The surface this binder covers is a helical face of the archaeal prefoldin subunit beta, where acidic and basic side chains lie among amides and a few hydrophobic residues. The binder is a 119-residue nanobody (VHH). All structures and binding outcomes here come from prediction, and none has been measured.

Target sequence: MAHMEKDTEDKLSQLQLVEQNLQSFLLQKQNLQMQLMEVESALTEIDKTENAYRIIGSLMVAARKDELKKELKSKQEMLNMRINSVEKQEDKLREKASKMQSEVLEQMKGK

Starting nanobody: EVQLVESGGGLVQAGGSLRLSCAASGFTVSLNKMYWYRQAPGKQRVVVASIRIGGSADYSNSVKGRFTISRDNAKNTVYLQMNSLKPEDTAVYYCARRDSSTIYPNYHWGQGTQVTVSS

Predicted structure:
């Protein structure tokens, strides 16, 4: 039976941590995409209405449709920026994982 | 079935411009990271540009400032605007999809479109 060296075992443990972090970012990205779909749906629905309203404290106040669209578009932009950031973090971790996988494979061949 | 169909390649003089299109089917372009790669004769296929799900674009140093990647989500299409073309840009250009639904993504490729830049 082949036995892994301690250095190889340490790299496999680090790889598992990187993969757990990747899974966490994937779930975060999926959540942000869901919020983005809700915002995009709201932008579509607001075009179908003549009147729009906002809640300020305990009051319902008439609001301009174009002002509410601007707020929704701002949230859309923010969600896109957050998705871009998560994707960049995923890419860095995937690159790290790929390097660690190659190093482990090479160490096992050398045995 | 996932398909990527590139078009818009051709012969152009140095300094000229071309716009490549990548029509996608079987998936939603805006839910995937999309790439343009190129492969020059006798060379390895290399990344030229990418556009993330969130819309951020990245470029190789050799094309930065000259090429622009974009997408039209209503047409499910990715574009590459190539300006100030040089003979070293001569290559087959490929559109690619990165499916990131898992932590180790799968890639899908188009058939490519030839771009030839004459001096």
């Amino acid at each position: 039976m082949a036995h892994m060296e301690k250095d190889t075992e340490d790299k496999l443990s680090q790889l598992q941590l990187v993969e757990q972090n990747l899974q966490s970012f994937l779930l975060q990205k999926q959540n942000l995409q869901m919020q983005l779909m809700e915002v995009e749906s709201a932008l579509t629905e607001i075009d179908k209405t003549e009147n729009a309203y906002r809640i300020i404290g305990s009051l319902m106040v008439a609001a301009r449709k174009d002002e509410l669209k601007k707020e929704l578009k701002s949230k859309q932009e923010m969600l896109n920026m957050r998705i871009n950031s998560v994707e960049k973090q995923e890419d860095k971790l995937r690159e790290k994982a790929s390097k660690m996988q190659s190093e482990v494979l090479e160490q096992m061949k050398g045995k | 079935e996932v398909q990527l169909v590139e078009s818009g390649g051709g012969l152009v003089q140095a300094g000229g411009s071309l716009r490549l299109s990548c029509a996608a089917s079987g998936f939603t372009v805006s839910l995937n990271k999309m790439y343009w790669y190129r492969q020059a004769p006798g060379k390895q296929r290399v990344v030229v540009a990418s556009i993330r799900i969130g819309g951020s674009a990245d470029y190789s140093n050799s094309v930065k400032g000259r090429f622009t990647i974009s997408r039209d989500n209503a047409k499910n299409t990715v574009y590459l605007q190539m300006n100030s073309l040089k003979p070293e840009d001569t290559a087959v250009y490929y559109c690619a999809r990165r499916d990131s639904s898992t932590i180790y993504p799968n890639y899908h490729w188009g058939q490519g479109t030839q771009v030839t830049v004459s001096s």

Residues are numbered sequentially along each chain, not by an antibody scheme. In the starting model, the binder's CDR2 lies against target Ile83, Asn84, Glu87 and Lys88, while CDR3 reaches target Glu19, Leu22, Gln23, Arg94 and Gln101. Binder Lys33, Arg52 and Arg98 form salt bridges with target Asp91. Each step modifies the baseline, the best design so far, and is compared with it.

Step 1 makes the substitution S30R in CDR1, and the design ranks higher. Binder Ser30 has no stable partner, whereas the arginine rests against target Leu36, forms a salt bridge with Glu40 and hydrogen-bonds to Asn80. Its length and charge probably bring this patch within reach, outweighing a lost hydrogen bond from binder Tyr104 to target Gln101. S30R joins the baseline.

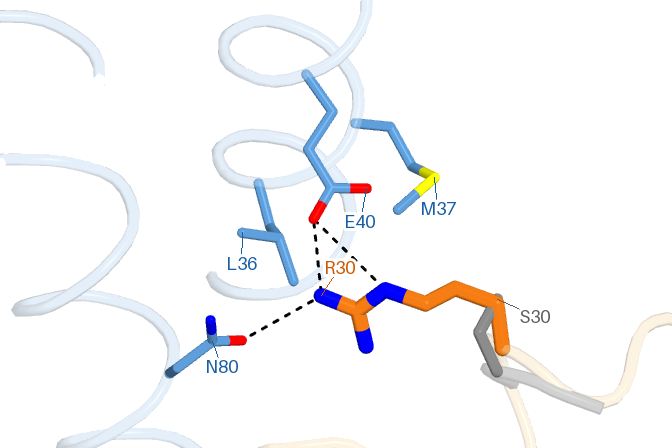
S30R, with the old side chain in gray, the new one in orange, and target Leu36, Met37, Glu40 and Asn80 in blue. The close-ups each come from a single predicted structure, whose polar contacts are dashed; the text follows the consensus of the predictions, so the two can differ.

Step 2 pairs R30L with I103L in CDR3 and is predicted to be severely damaging. The nanobody can no longer be placed reliably on the target. Leucine cannot reproduce Arg30's polar bonds, and moving the branch of binder Ile103 may disturb its fit against target Glu19, Leu22, Gln23 and Leu26. This step cannot separate the effects, and neither substitution is kept.

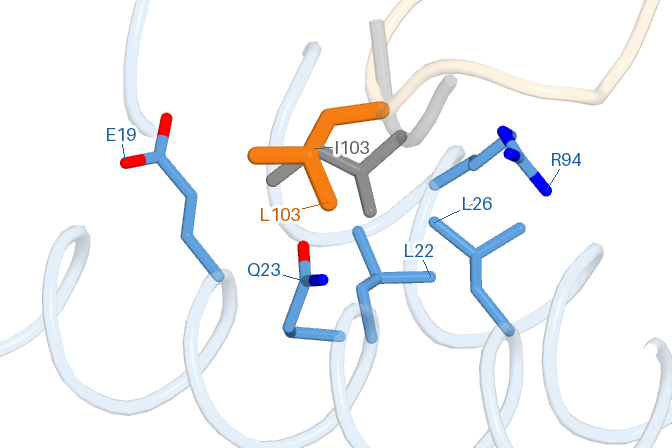
I103L beside target Glu19, Leu22, Gln23, Leu26 and Arg94.

In step 3, R52T in CDR2 ranks about level with the baseline. Binder Arg52 lies along target Glu87 and Lys88 and pairs with Asp91; threonine instead hydrogen-bonds to Asn84. Binder Lys33 also loses its salt bridge, and the CDR2 backbone its bonds to target Glu87. Relief of repulsion from Lys88, with new contacts by binder Leu31 and Tyr104, may compensate. The baseline retains Arg52.

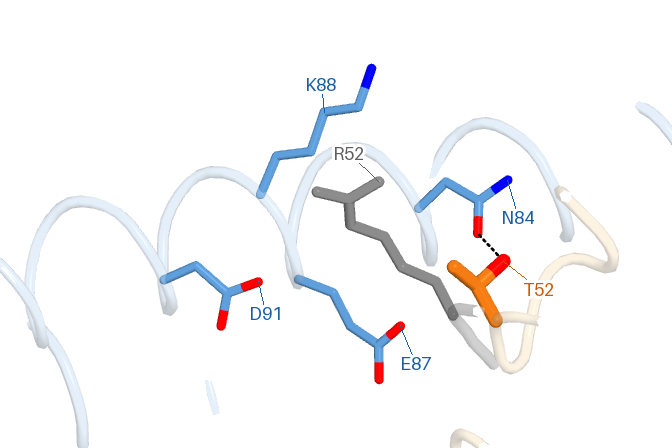
R52T with target Asn84, Glu87, Lys88 and Asp91.

Step 4 combines L31T in CDR1 with T102Q in CDR3, a pair predicted to be tolerated, without gain. Binder position 31 trades packing against target Met37 for a glancing contact with Gln33. Binder Thr102 only grazes target Leu26 and Arg94, while Gln102 makes a backbone hydrogen bond to Arg94. Gains and losses plausibly cancel, and the baseline stands.

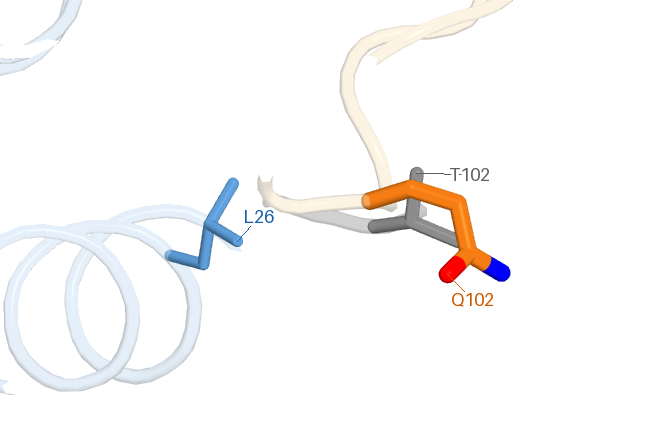
T102Q next to target Leu26.

R30G, in step 5, is expected to hurt badly. Glycine has no side chain to reach target Leu36, Glu40 or Asn80, and it finds no lasting contact of its own. Binder Tyr104 regains its hydrogen bond to target Gln101, but that appears a poor exchange for the arginine's interactions. Arg30 stays.

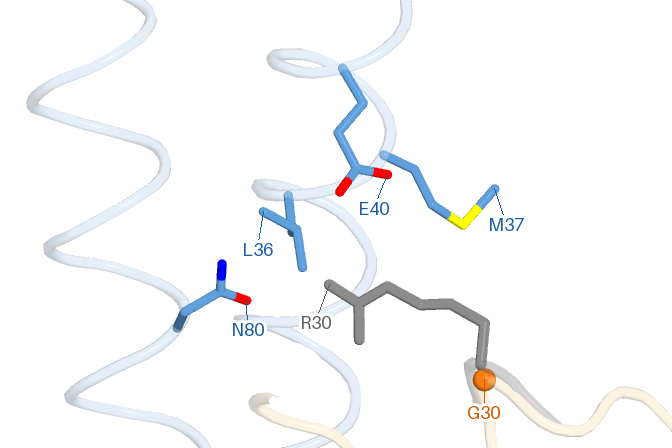
R30G facing target Leu36, Met37, Glu40 and Asn80.

Step 6 introduces S56N in CDR2 and leaves the ranking essentially unchanged. Like serine, asparagine sits against target Asn84 and hydrogen-bonds to it through both backbone and side chain. Either small polar residue seems able to do this job, and the baseline keeps Ser56.

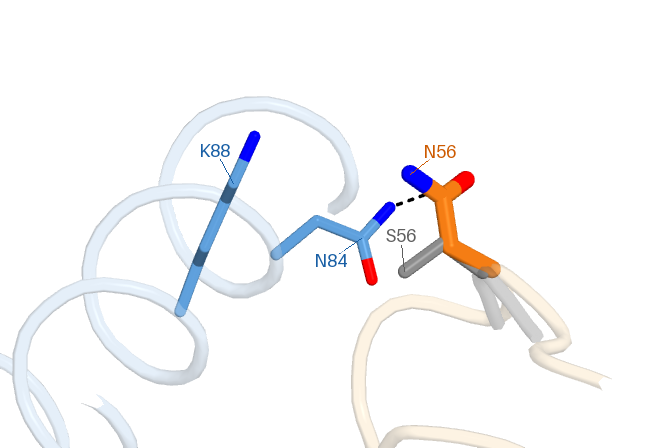
S56N alongside target Asn84 and Lys88.

With R30L and the CDR2 substitution G54S, step 7 ranks far lower. No dependable binding arrangement emerges. Leucine removes the charge that pairs with target Glu40, and serine adds a side chain where the backbone of binder Gly54 bonds to target Asn84 and Glu87. Crowding there is possible, but its share of the loss is unknown. Both are discarded.

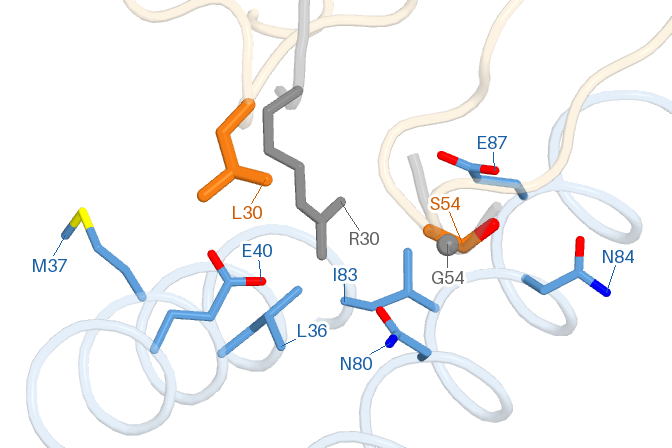
G54S and R30L among target Leu36, Glu40, Asn80, Ile83, Asn84 and Glu87.

Step 8, K33I in CDR1, is predicted to be highly damaging. Binder Lys33 forms a salt bridge with target Asp91; with isoleucine, the nanobody's placement becomes uncertain. That bridge disappears without a net penalty in step 3, so its loss may be only part of the cause. A branched hydrophobic group may also fit poorly beside this acidic patch. Lys33 is retained.

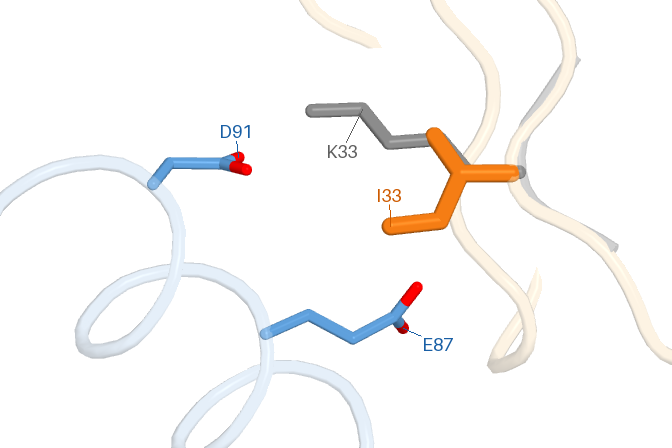
K33I laid onto the baseline's pose, near target Glu87 and Asp91.

In step 9, R52K ranks much lower. The model finds no convincing docking to replace the one in which binder Arg52 touches target Glu87, Lys88 and Asp91. Lysine might keep the repulsion from Lys88 while lacking arginine's flat packing surface, which would fit the tolerance of neutral threonine, but there are no new contacts to confirm this. The substitution is dropped.

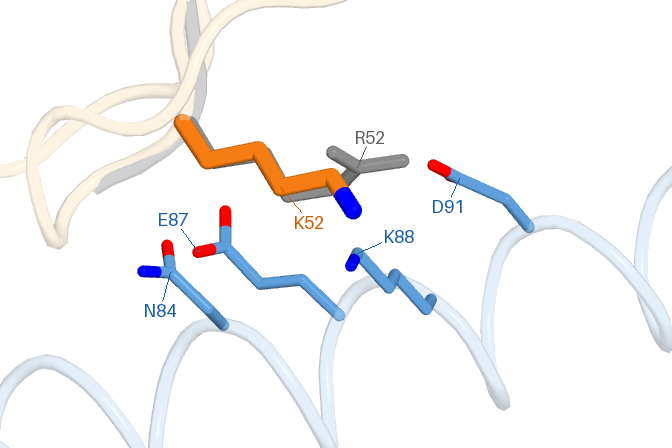
R52K superimposed on the baseline's pose, with target Asn84, Glu87, Lys88 and Asp91.

Step 10 tries R52Y, which is expected to help. Tyrosine preserves the packing against target Glu87 and Lys88 and replaces the salt bridge to Asp91 with a hydrogen bond. The likely advantage is a broad, polar-tipped side chain that puts no positive charge beside Lys88. Binder Ser56 also switches its side-chain hydrogen bond from target Asn84 to Lys88. The baseline now carries S30R and R52Y.

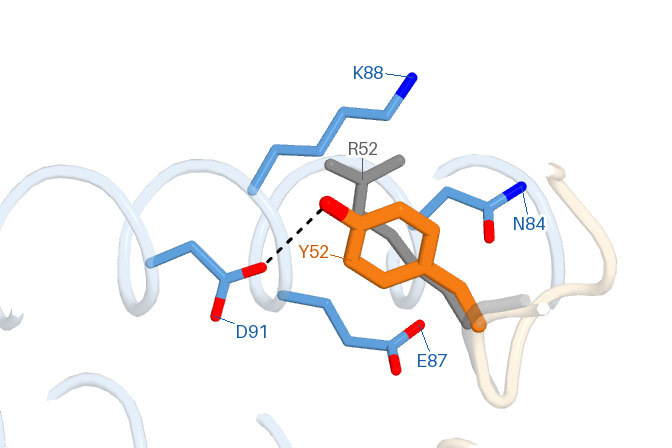
R52Y beside target Asn84, Glu87, Lys88 and Asp91.

Step 11 joins K33R to Y104F in CDR3, and the result ranks lower. Binder Arg33 maintains the salt bridge with target Asp91. Binder Tyr104 hydrogen-bonds to target Glu19 and nestles against it and Ala97, whereas phenylalanine, lacking the hydroxyl, lies against Gln101. Losing Glu19 is a plausible cost, though the bulkier Arg33 could contribute. Neither is carried forward.

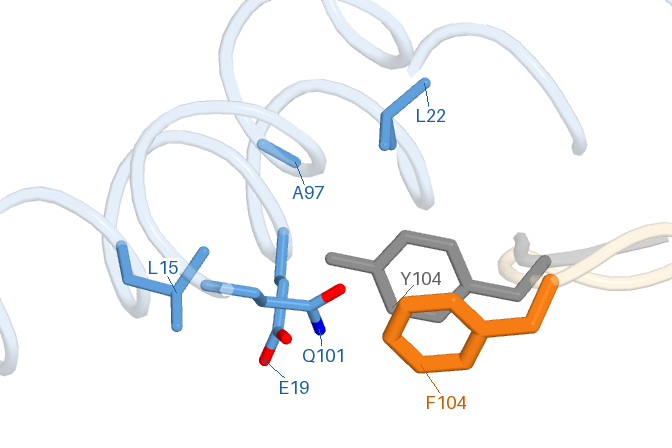
Y104F amid target Leu15, Glu19, Leu22, Ala97 and Gln101.

Together, R30G and S56G in step 12 are expected to hurt greatly. The predicted complex is too uncertain to interpret. The substitutions strip away the side chains that bond to target Glu40 and Asn80 at one site and Lys88 at the other. Because R30G is already very costly alone, this says little about binder position 56. The baseline is unchanged.

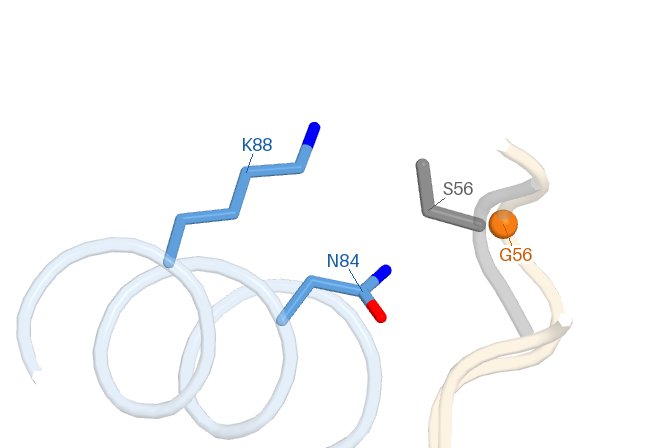
S56G overlaid on the baseline's pose, by target Asn84 and Lys88.

Step 13, R30N with G54N, ranks far below the baseline. The nanobody has no well-defined position on the target. Asparagine at binder position 30 is uncharged and probably too short to span target Glu40 and Asn80, while at position 54 it may disturb the backbone's approach to target Asn84 and Glu87. Either could be responsible, and both are set aside.

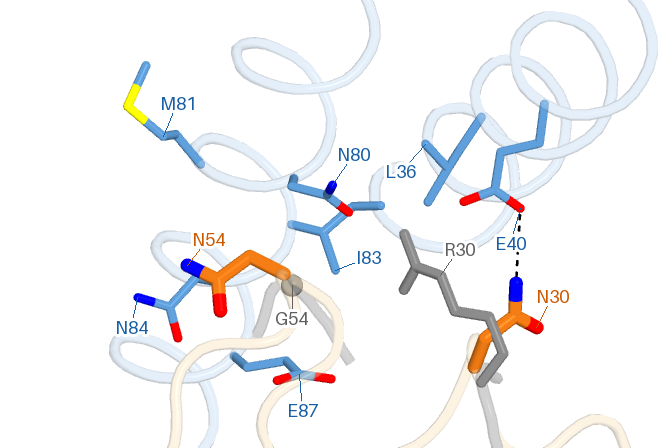
G54N and R30N with target Leu36, Glu40, Asn80, Met81, Ile83, Asn84 and Glu87.

Step 14 combines I53T in CDR2 with R98E in CDR3 and is predicted to be advantageous. Binder Thr53 keeps isoleucine's contact with target Ile83 and its backbone bond to Glu87, and adds a side-chain hydrogen bond to Glu87. Binder Arg98 pairs with target Asp91 but sits near the positive Arg94; glutamate pairs with Arg94 but sits near the negative Glu90 and Asp91. The new bonds apparently outweigh that repulsion and the backbone bonds lost at binder Gly54 and Ser56. Neither substitution can be credited alone, and both enter the baseline.

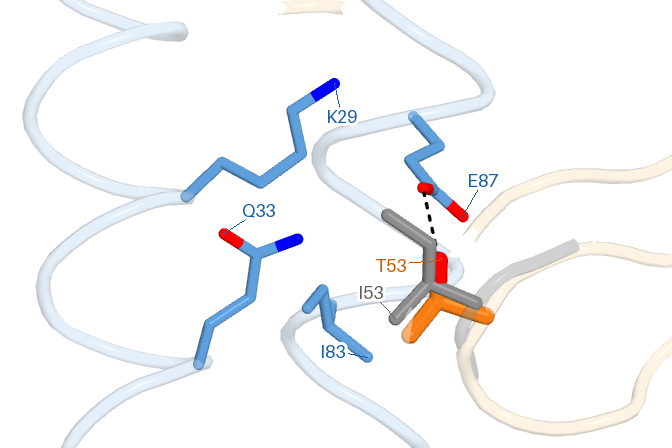
I53T near target Lys29, Gln33, Ile83 and Glu87.

In step 15, G54S plus E98W is predicted to be very damaging. Binder Trp98 leans on target Leu26 and Arg94 but cannot form the salt bridge, and binder Ser54 touches target Asn80 instead of bonding to Asn84. Binder Gly55 and Tyr52 lose their hydrogen bonds to target Asn84 and Asp91, respectively. This suggests a shift in CDR2 that new bonds from binder Tyr35 do not offset, though either substitution could cause it. The baseline holds.

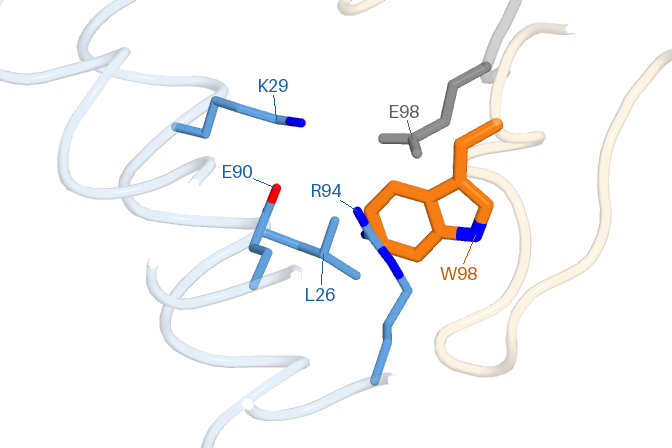
E98W among target Leu26, Lys29, Glu90 and Arg94.

Step 16 makes R30L alone, and the design ranks far lower. Leucine still contacts target Leu36 and Glu40, but the salt bridge to Glu40 and the hydrogen bond to Asn80 are gone. Binder Glu98 also loses its pairing with target Arg94. Packing alone seems insufficient here, so R30L could account for much of the loss in steps 2 and 7. Arg30 remains.

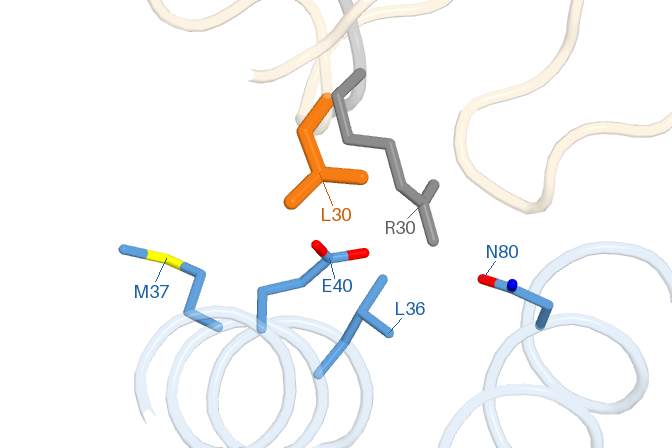
R30L opposite target Leu36, Met37, Glu40 and Asn80.

Y52T, in step 17, is expected to hurt severely. Threonine hydrogen-bonds to target Asn84 but gives up the ring's packing across Asn84, Glu87 and Lys88 and its bond to Asp91. Binder Thr53, Gly55 and Tyr104 lose contacts too. Unlike in step 3, threonine relieves no repulsion, which may explain the contrast, although the surrounding sequence also differs. Tyr52 is kept.

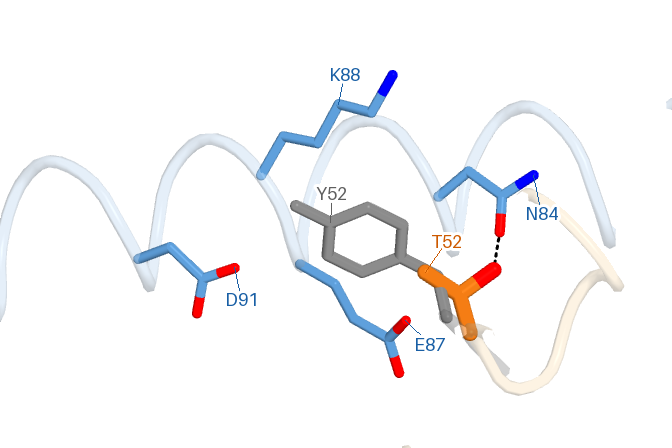
Y52T next to target Asn84, Glu87, Lys88 and Asp91.

The best design overall is that of step 14, carrying S30R, R52Y, I53T and R98E. It ranks far higher than the starting nanobody, and its interface is predicted with confidence.

Final nanobody: EVQLVESGGGLVQAGGSLRLSCAASGFTVRLNKMYWYRQAPGKQRVVVASIYTGGSADYSNSVKGRFTISRDNAKNTVYLQMNSLKPEDTAVYYCAREDSSTIYPNYHWGQGTQVTVSS

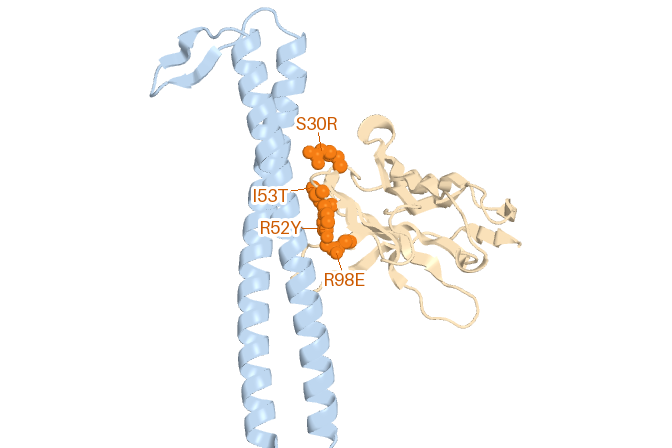
The whole final complex, with the target in pale blue, the binder in pale orange and the side chains changed from the start as orange spheres.

Against this target, the predictions favor a binder that matches the local charges along the helices. Position 30 calls for arginine, long enough to cover target Leu36 and bond to Glu40 and Asn80. Position 52 does best with tyrosine, whose neutral ring lies over target Glu87 and Lys88 while its hydroxyl reaches Asp91, and lysine is preferred at position 33, opposite the same aspartate. Binder Thr53 and Glu98 are favored as a pair, engaging target Glu87 and Arg94. Binder Gly54 and Gly55 present their backbone to target Asn84, and binder Ile103 and Tyr104 cover the area around target Glu19, although none of these is varied alone.

The predictions leave room for asparagine at binder position 56 and for L31T with T102Q. They argue against glycine or leucine at 30, isoleucine at 33, and lysine or threonine in place of tyrosine at 52. With less certainty, since the evidence comes from paired substitutions, they also discourage a side chain at 54, tryptophan at 98 and removal of the hydroxyl at 104.